Designing a nanobody against ferredoxin-thioredoxin reductase

A surface that mixes hydrophobic and charged side chains poses a double problem: a binder has to cover the nonpolar groups without leaving the polar ones stripped of water and short of partners. This site, on the catalytic chain of Synechocystis ferredoxin-thioredoxin reductase, was such a surface, spread across helices and loops. All the structures and binding effects described here were computed, and none was measured.

Target sequence: MTSSDTQNNKTLAAMKNFAEQYAKRTDTYFCSDLSVTAVVIEGLARHKEELGSPLCPCRHYEDKEAEVKNTFWNCPCVPMRERKECHCMLFLTPDNDFAGDAQDIPMETLEEVKASMA

Starting nanobody (VHH): QLQLVESGGGLVQPGGSLRLSCAASGFVFKYDFMAWVRQPHGKGLEYIATIYGGSGLTWYSDSVKGRFTISRDNAKNTLYLQMNSLKPEDTAMYYCAKTNYFPKSPGDLDYKGQGTQVTVSS

Backbone model:
Amino acid sequence: MTSSDTQNNKTLAAMKNFAEQYAKRTDTYFCSDLSVTAVVIEGLARHKEELGSPLCPCRHYEDKEAEVKNTFWNCPCVPMRERKECHCMLFLTPDNDFAGDAQDIPMETLEEVKASMA
Amino acid sequence: QLQLVESGGGLVQPGGSLRLSCAASGFVFKYDFMAWVRQPHGKGLEYIATIYGGSGLTWYSDSVKGRFTISRDNAKNTLYLQMNSLKPEDTAMYYCAKTNYFPKSPGDLDYKGQGTQVTVSS
């Protein structure tokens, strides 16, 4: 077991906490299927580890480091901050067909999804 | 390694039906999204339907909602698109695609093979 696995779990927990607090502050909800939420949070954690910032994982970028410096797609991205428009289905307004009723997600769910993606 | 092979296209009259298949190999995920995209001649790609492997959560573009049904058979690694009430504007090359996240924007989908042509004309 490497120290990068331990650091990844700390970053995963940090991204979980960020997502939960941001959903509560913005009156948005996670997907009705929390495994979708978990996949996105894992992607944010991976980008935080690799790039130093939680660049949106749901987009293709030609140059991720340039996008991090540009900040537009660093979570919470400009479309989310300005219009509550999350392209990853992480933060959903209550009228969204995919919105659930949760603003919390168990750490165990994140760990299970991460392990199955390896 | 990832391979997606589309089939089932053809010529059909307006109002008709077709069922497209996509054979997938080279991956085993339960937390992926698979999608159908289409490209009308001389135009760009458009997303038409998406299905999530975990729970079967689905999304449809407004242009096909109510007429098309996406489904998958994980045991056969096969994706389907049932197309009913076909219109001439559904004429396009149809591609099967895979992504790790809900596909809202172009660029994150794998396109395999040559696609399968659907032509709807009277």

Numbering ran sequentially along each chain, without an antibody scheme. In the starting model, binder Tyr101 lay against target Val39, Val40, Pro57 and Cys58, binder Phe33 and Tyr52 covered target Val36, and binder Leu57 and Trp59 met target Phe98. Every substitution was made in the binder, and each mutant was built from and compared with the best design so far, the incumbent.

1. As a variant of the starting design, the p.Val28Thr and p.Pro106Gly mutant was predicted to be about as effective a binder. Position 28 made no lasting contact either way. Gly106, which has the amide hydrogen that proline lacks, formed a backbone-to-backbone hydrogen bond with target His60. Other contacts appeared, but binder Lys104 left target His87, and the gains and loss may have cancelled. The starting design stayed.

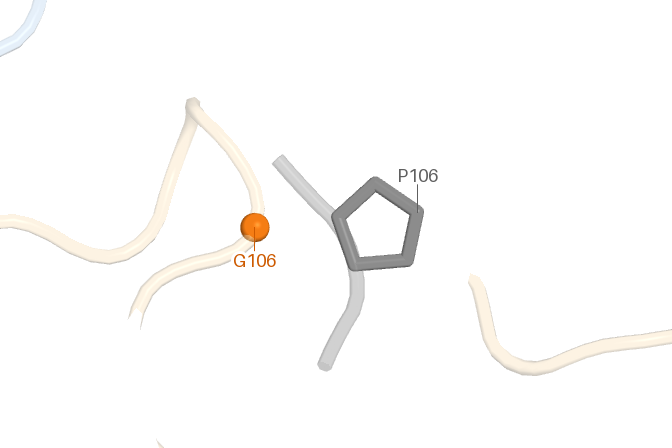
The p.Pro106Gly site, with no target residue near enough to draw; close-ups show old side chains in gray, new ones in orange and target residues in blue. Only one of the repeated predictions is pictured each time, with dashes for its possible hydrogen bonds; the text counts only contacts that most of the models share.

2. The p.Tyr52Asn and p.Asp108Gln changes hurt predicted binding badly. Tyr52 had covered target Val36 and hydrogen-bonded to target Ser35, while Asp108 had bonded to the backbone of target His60. The mutant could not be placed reliably. Asparagine probably lacked the ring's reach, but either substitution could have been responsible.

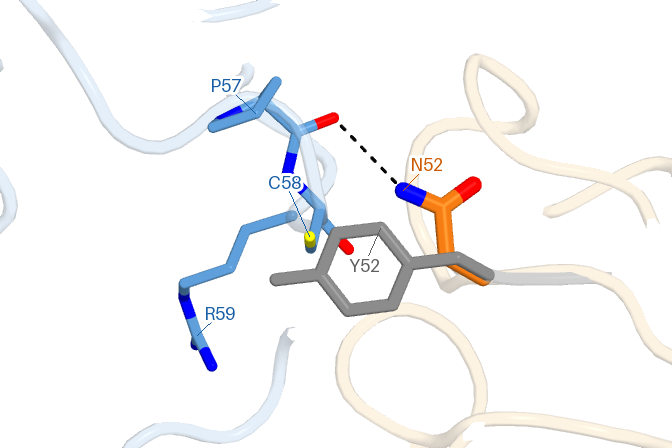
The p.Tyr52Asn site with target Pro57, Cys58 and Arg59, the old binder laid onto the new pose.

3. The p.Gly54Lys substitution boosted computed affinity. Glycine had only grazed target Asp33, whereas lysine formed a salt bridge with it and rested against target Ser35. A long, positive side chain apparently suited this acidic loop residue, and the mutant became the incumbent.

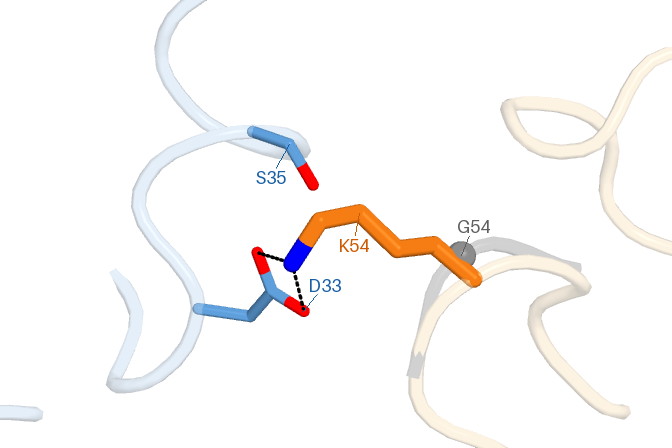
The p.Gly54Lys site with target Asp33 and Ser35.

4. Combining p.Tyr52Arg with p.Lys104His was predicted to be a major setback. It removed the tyrosine serving target Ser35 and Val36, along with the lysine lying against target His87. A flexible cation may be a poor cover for valine, but with no trustworthy pose the cause remained open.

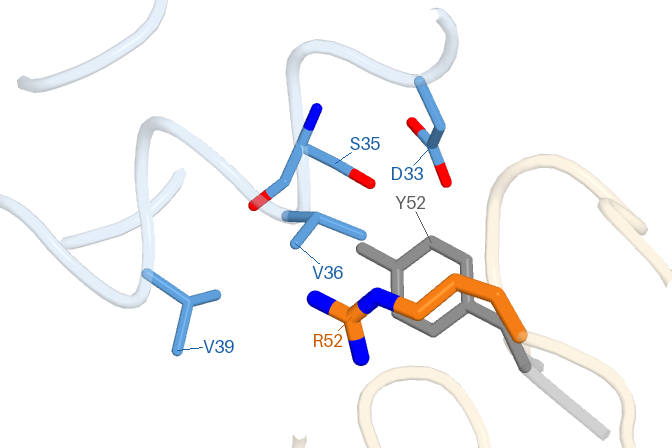
The p.Tyr52Arg site with target Asp33, Ser35, Val36 and Val39.

5. The expected effect of p.Leu57Met with p.Lys104Ile was much weaker binding. Leu57 had touched target Phe98, and Lys104 target His87. Methionine kept the first position nonpolar, while isoleucine removed a charge from the second. No dependable complex emerged, so the contacts did not explain the size of the loss.

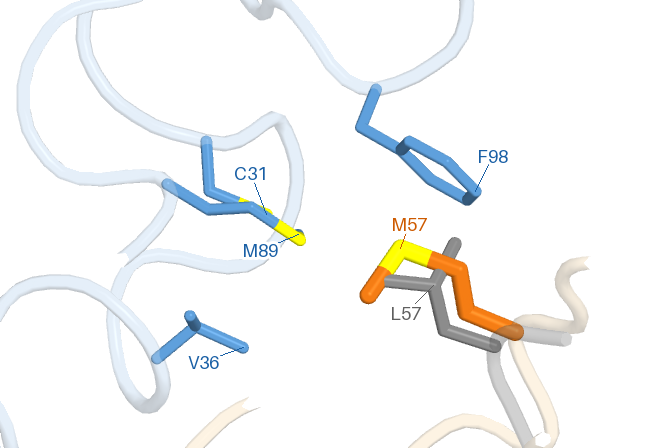
The p.Leu57Met site with target Cys31, Val36, Met89 and Phe98.

6. The binder with p.Gly53Leu and p.Lys54Gly was expected to bind far less avidly than the incumbent, and its placement was uncertain. It gave up the salt bridge to target Asp33. Yet the starting design had docked with Gly54, so leucine probably did further harm. Gly53 had no regular target partner, but its small size may have mattered to the loop's shape.

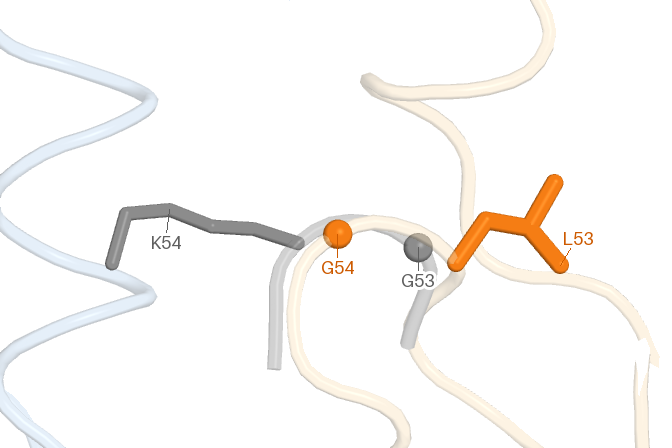
The p.Gly53Leu and p.Lys54Gly sites, the old binder laid onto the new pose, with no target residue near enough to draw.

7. The variant carrying p.Lys54Pro and p.Lys104Ile was modelled as a much weaker binder, with no convincing pose. Both lysines were gone, one from target Asp33 and Ser35, the other from target His87. Proline cannot form a salt bridge and may also have strained the loop, although its share of the damage was not isolated.

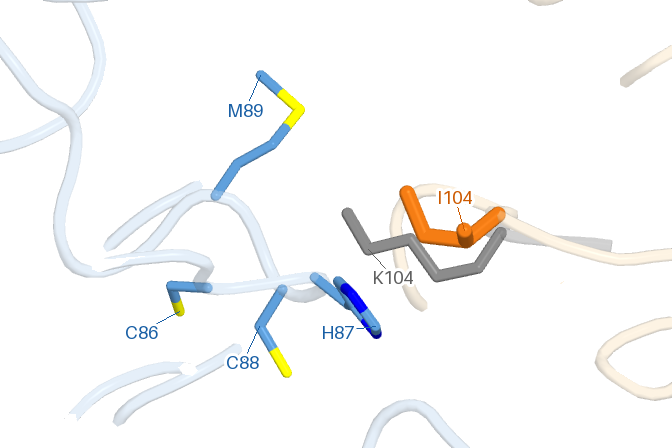
The p.Lys104Ile site with target Cys86, His87, Cys88 and Met89.

8. The p.Ser55His and p.Tyr101Asp changes severely hurt modelled binding. Ser55 had hydrogen-bonded to target Asp33. Tyr101 had covered target Val39, Val40, Pro57 and Cys58 and bonded to target Arg46. A small carboxylate would be costly to bury on that largely nonpolar patch, a plausible contributor, though the mutant's own contacts could not be established.

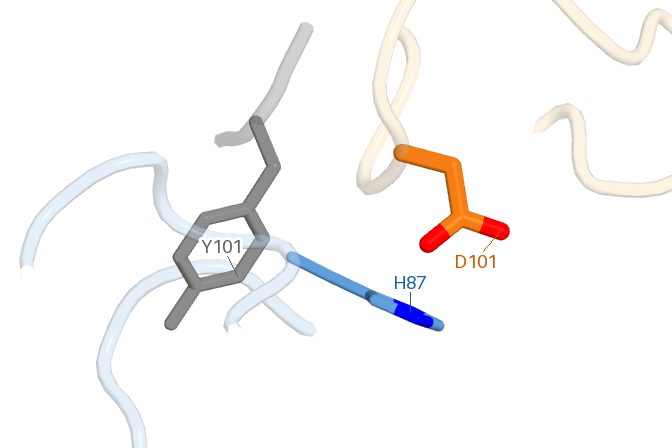
The p.Tyr101Asp site with target His87, the old binder laid onto the new pose.

9. The p.Leu57Phe and p.Tyr101Phe substitutions greatly compromised predicted affinity. Both looked conservative, yet no reliable pose resulted. Phe101 lacked the hydroxyl available for bonding to target Arg46, and Phe57 may have been too bulky beside target Phe98. The two effects could not be separated.

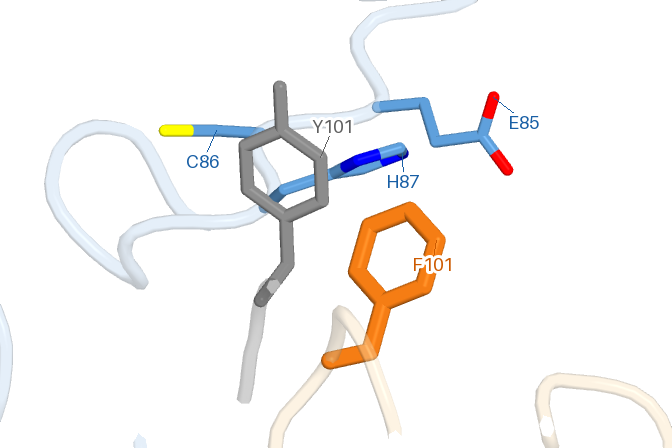
The p.Tyr101Phe site with target Glu85, Cys86 and His87, the old binder laid onto the new pose.

10. On its own, p.Leu57Ile was predicted to be a wash. Isoleucine met target Phe98 as leucine had, suggesting that either branching pattern fitted. Binder Phe29 also reached target Ser116 and Met117, without evident benefit, and the incumbent was retained.

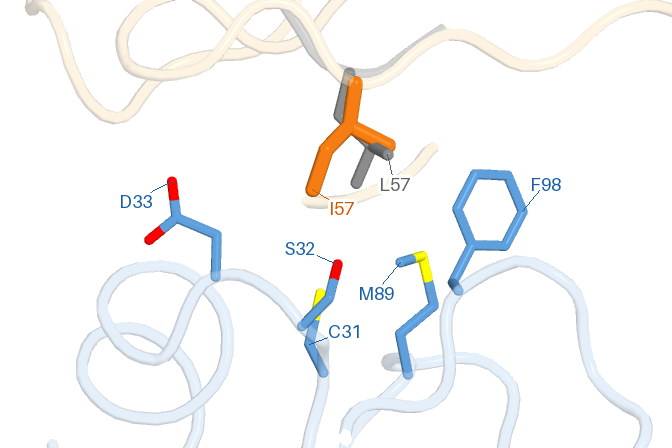
The p.Leu57Ile site with target Cys31, Ser32, Asp33, Met89 and Phe98.

11. The expected effect of p.Lys104Tyr with p.Gly107Tyr was stronger binding. Tyr104 kept the contact with target His87 and added a hydrogen bond to target Glu85. Gly107 had brushed target His60, while Tyr107 had no stable partner. The new bond may have helped, but an indirect effect of Tyr107 was also possible. Both were carried forward.

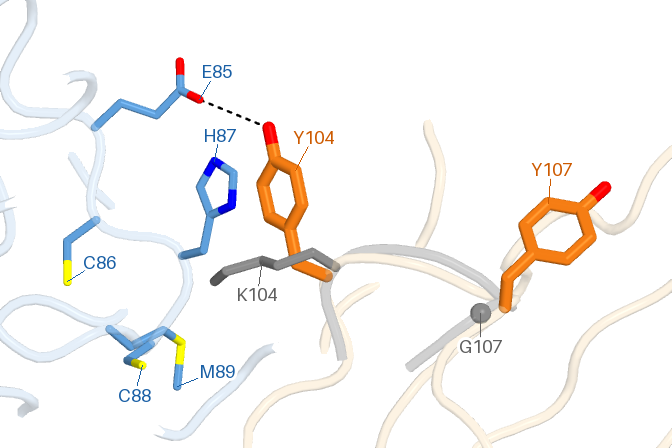
The p.Lys104Tyr and p.Gly107Tyr sites with target Glu85 through Met89.

12. The binder with p.Asn100Lys and p.Pro103Thr was expected to bind more avidly than the incumbent, and replaced it. Asn100 had scarcely reached target Val39. Lys100 lay along target Val39 and Met117 and formed a salt bridge with target Glu42. These gains presumably outweighed the nearby positive charge of target Arg46 and the loss of the bond from binder Tyr104 to target Glu85. Position 103 had no persistent contact in either form, and its contribution was unknown.

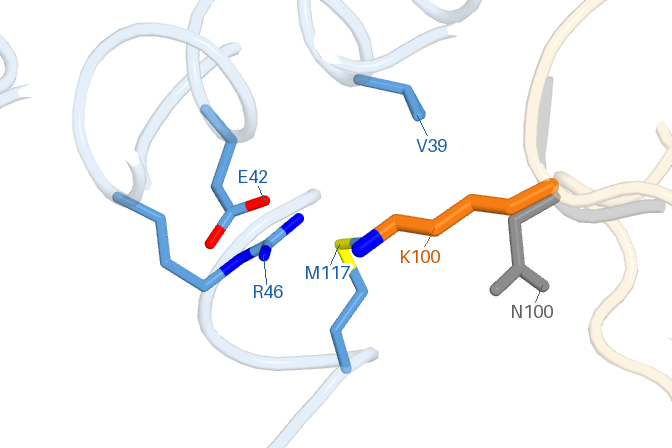
The p.Asn100Lys site with target Val39, Glu42, Arg46 and Met117.

13. The variant carrying p.Tyr104Ile and p.Asp108Ala was predicted to be a slightly stronger binder, and became the incumbent. Tyr104 no longer held a steady contact, and isoleucine made none. Ala108 gave up the hydrogen bond to the backbone of target His60 and only skimmed target Cys58, so the contacts did not explain the gain. Ile104 had appeared in two heavy losses, which suggested that those depended on its companion substitutions or the surrounding sequence.

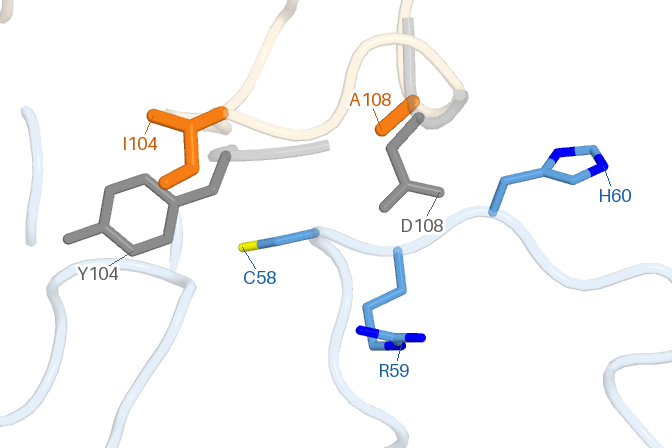
The p.Tyr104Ile and p.Asp108Ala sites with target Cys58, Arg59 and His60.

14. The p.Lys100Tyr and p.Tyr101Ile changes sharply hurt computed binding, leaving no credible pose. The first removed the charge paired with target Glu42, and the second removed the ring spanning target Val39, Val40, Pro57 and Cys58. Isoleucine, though hydrophobic, may have been too compact for that patch, but either loss could have dominated.

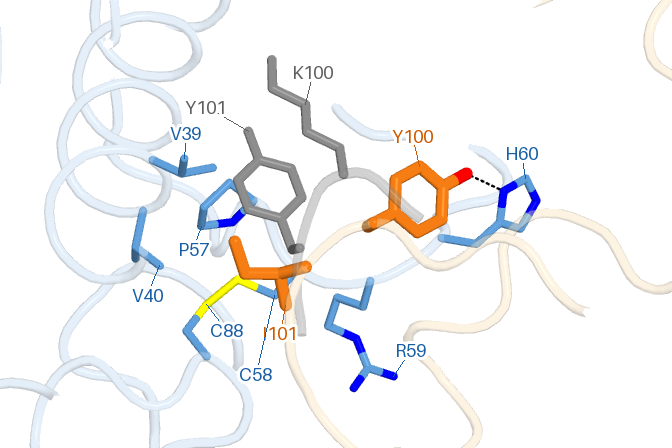
The p.Lys100Tyr and p.Tyr101Ile sites with target residues including Val39, Val40, Pro57 and Cys58.

15. The p.Tyr31Ile and p.Tyr107Asn substitutions heavily compromised modelled affinity. Tyr31 had rested against target Ser35, Val113 and Ser116, whereas isoleucine made only glancing contacts. Nearby, binder Lys54 shifted its packing from target Ser35 to Asp33, and binder Ser55 lost its hydrogen bond to that aspartate. Asn107 gained closer contact with target His60, so the missing ring at position 31 seemed the likelier cause, though it was not tested alone.

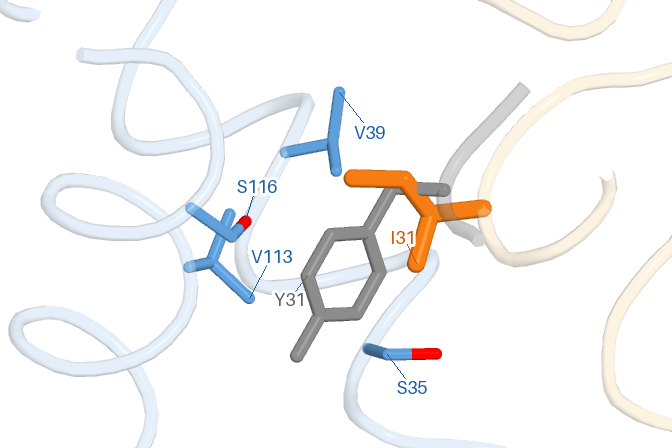
The p.Tyr31Ile site with target Ser35, Val39, Val113 and Ser116.

16. Pairing p.Phe29Ser with p.Leu57Met was predicted to make little difference, and neither was kept. Position 29 had no lasting contact before or after. Met57 reached target Cys31 as well as Phe98, but binder Ser55 let go of target Asp33, perhaps an even trade.

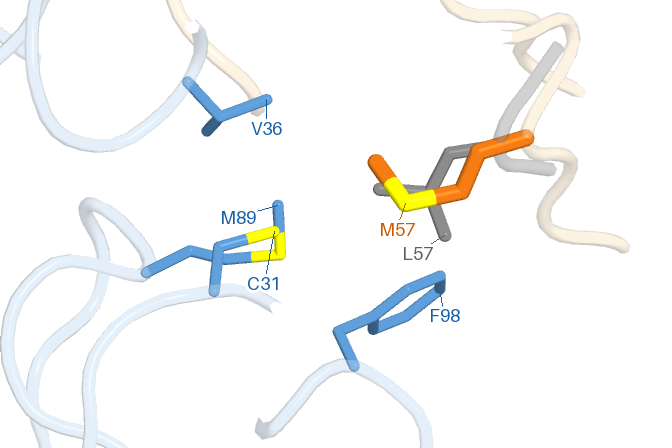
The p.Leu57Met site with target Cys31, Val36, Met89 and Phe98.

17. The expected effect of p.Tyr52Phe with p.Trp59Leu was weaker binding. Phe52 touched target Val36, Met89 and Phe98 but had no hydroxyl for target Ser35, while the smaller Leu59 still met target Phe98. Binder Phe33 left target Val36, and binder Lys54 lost its salt bridge. New hydrogen bonds, including one from binder Tyr31 to target Glu112, apparently did not compensate. Either substitution could have caused the rearrangement.

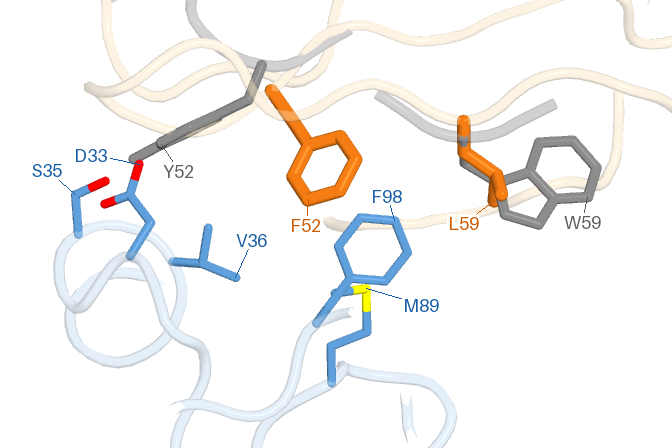
The p.Tyr52Phe and p.Trp59Leu sites with target Asp33, Ser35, Val36, Met89 and Phe98.

The best design overall was mutant 13, which differed from the start by p.Gly54Lys, p.Asn100Lys, p.Pro103Thr, p.Lys104Ile, p.Gly107Tyr and p.Asp108Ala. It was predicted to bind far better than the starting nanobody, with moderate confidence in the modelled interface.

Final sequence: QLQLVESGGGLVQPGGSLRLSCAASGFVFKYDFMAWVRQPHGKGLEYIATIYGKSGLTWYSDSVKGRFTISRDNAKNTLYLQMNSLKPEDTAMYYCAKTKYFTISPYALDYKGQGTQVTVSS

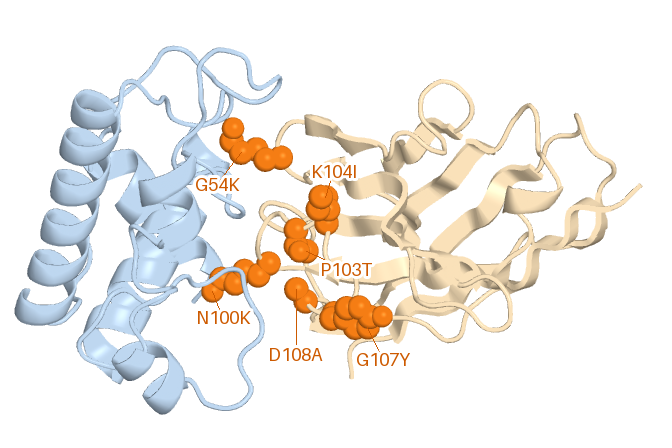
The whole final complex, with the target in pale blue, the binder in pale orange and the side chains that differ from the start as orange spheres.

The predictions favored a binder with an aromatic core and lysines that reached the target's acids. Binder Tyr101 covered the patch around target Val39 and Pro57, Tyr31 spanned target Ser35, Val113 and Ser116, and Phe102 met target Met89. Binder Phe33 and Tyr52 shared target Val36, with the tyrosine also bonding to target Ser35. Target Phe98 was served by binder Trp59 and a medium-sized nonpolar residue at position 57, whether leucine, isoleucine or, in one setting, methionine. Binder Lys54 and Ser55 engaged target Asp33, and binder Lys100 paired with target Glu42, although only the benefit of Lys54 was isolated.

The predictions argued against replacing the binder's tyrosines at 31, 52 and 101, removing either salt-bridging lysine, or adding bulk at Gly53, with the caution that all those losses came from paired substitutions. Binder positions 103, 104, 107 and 108, which made no firm contacts in the final model, left more room for change.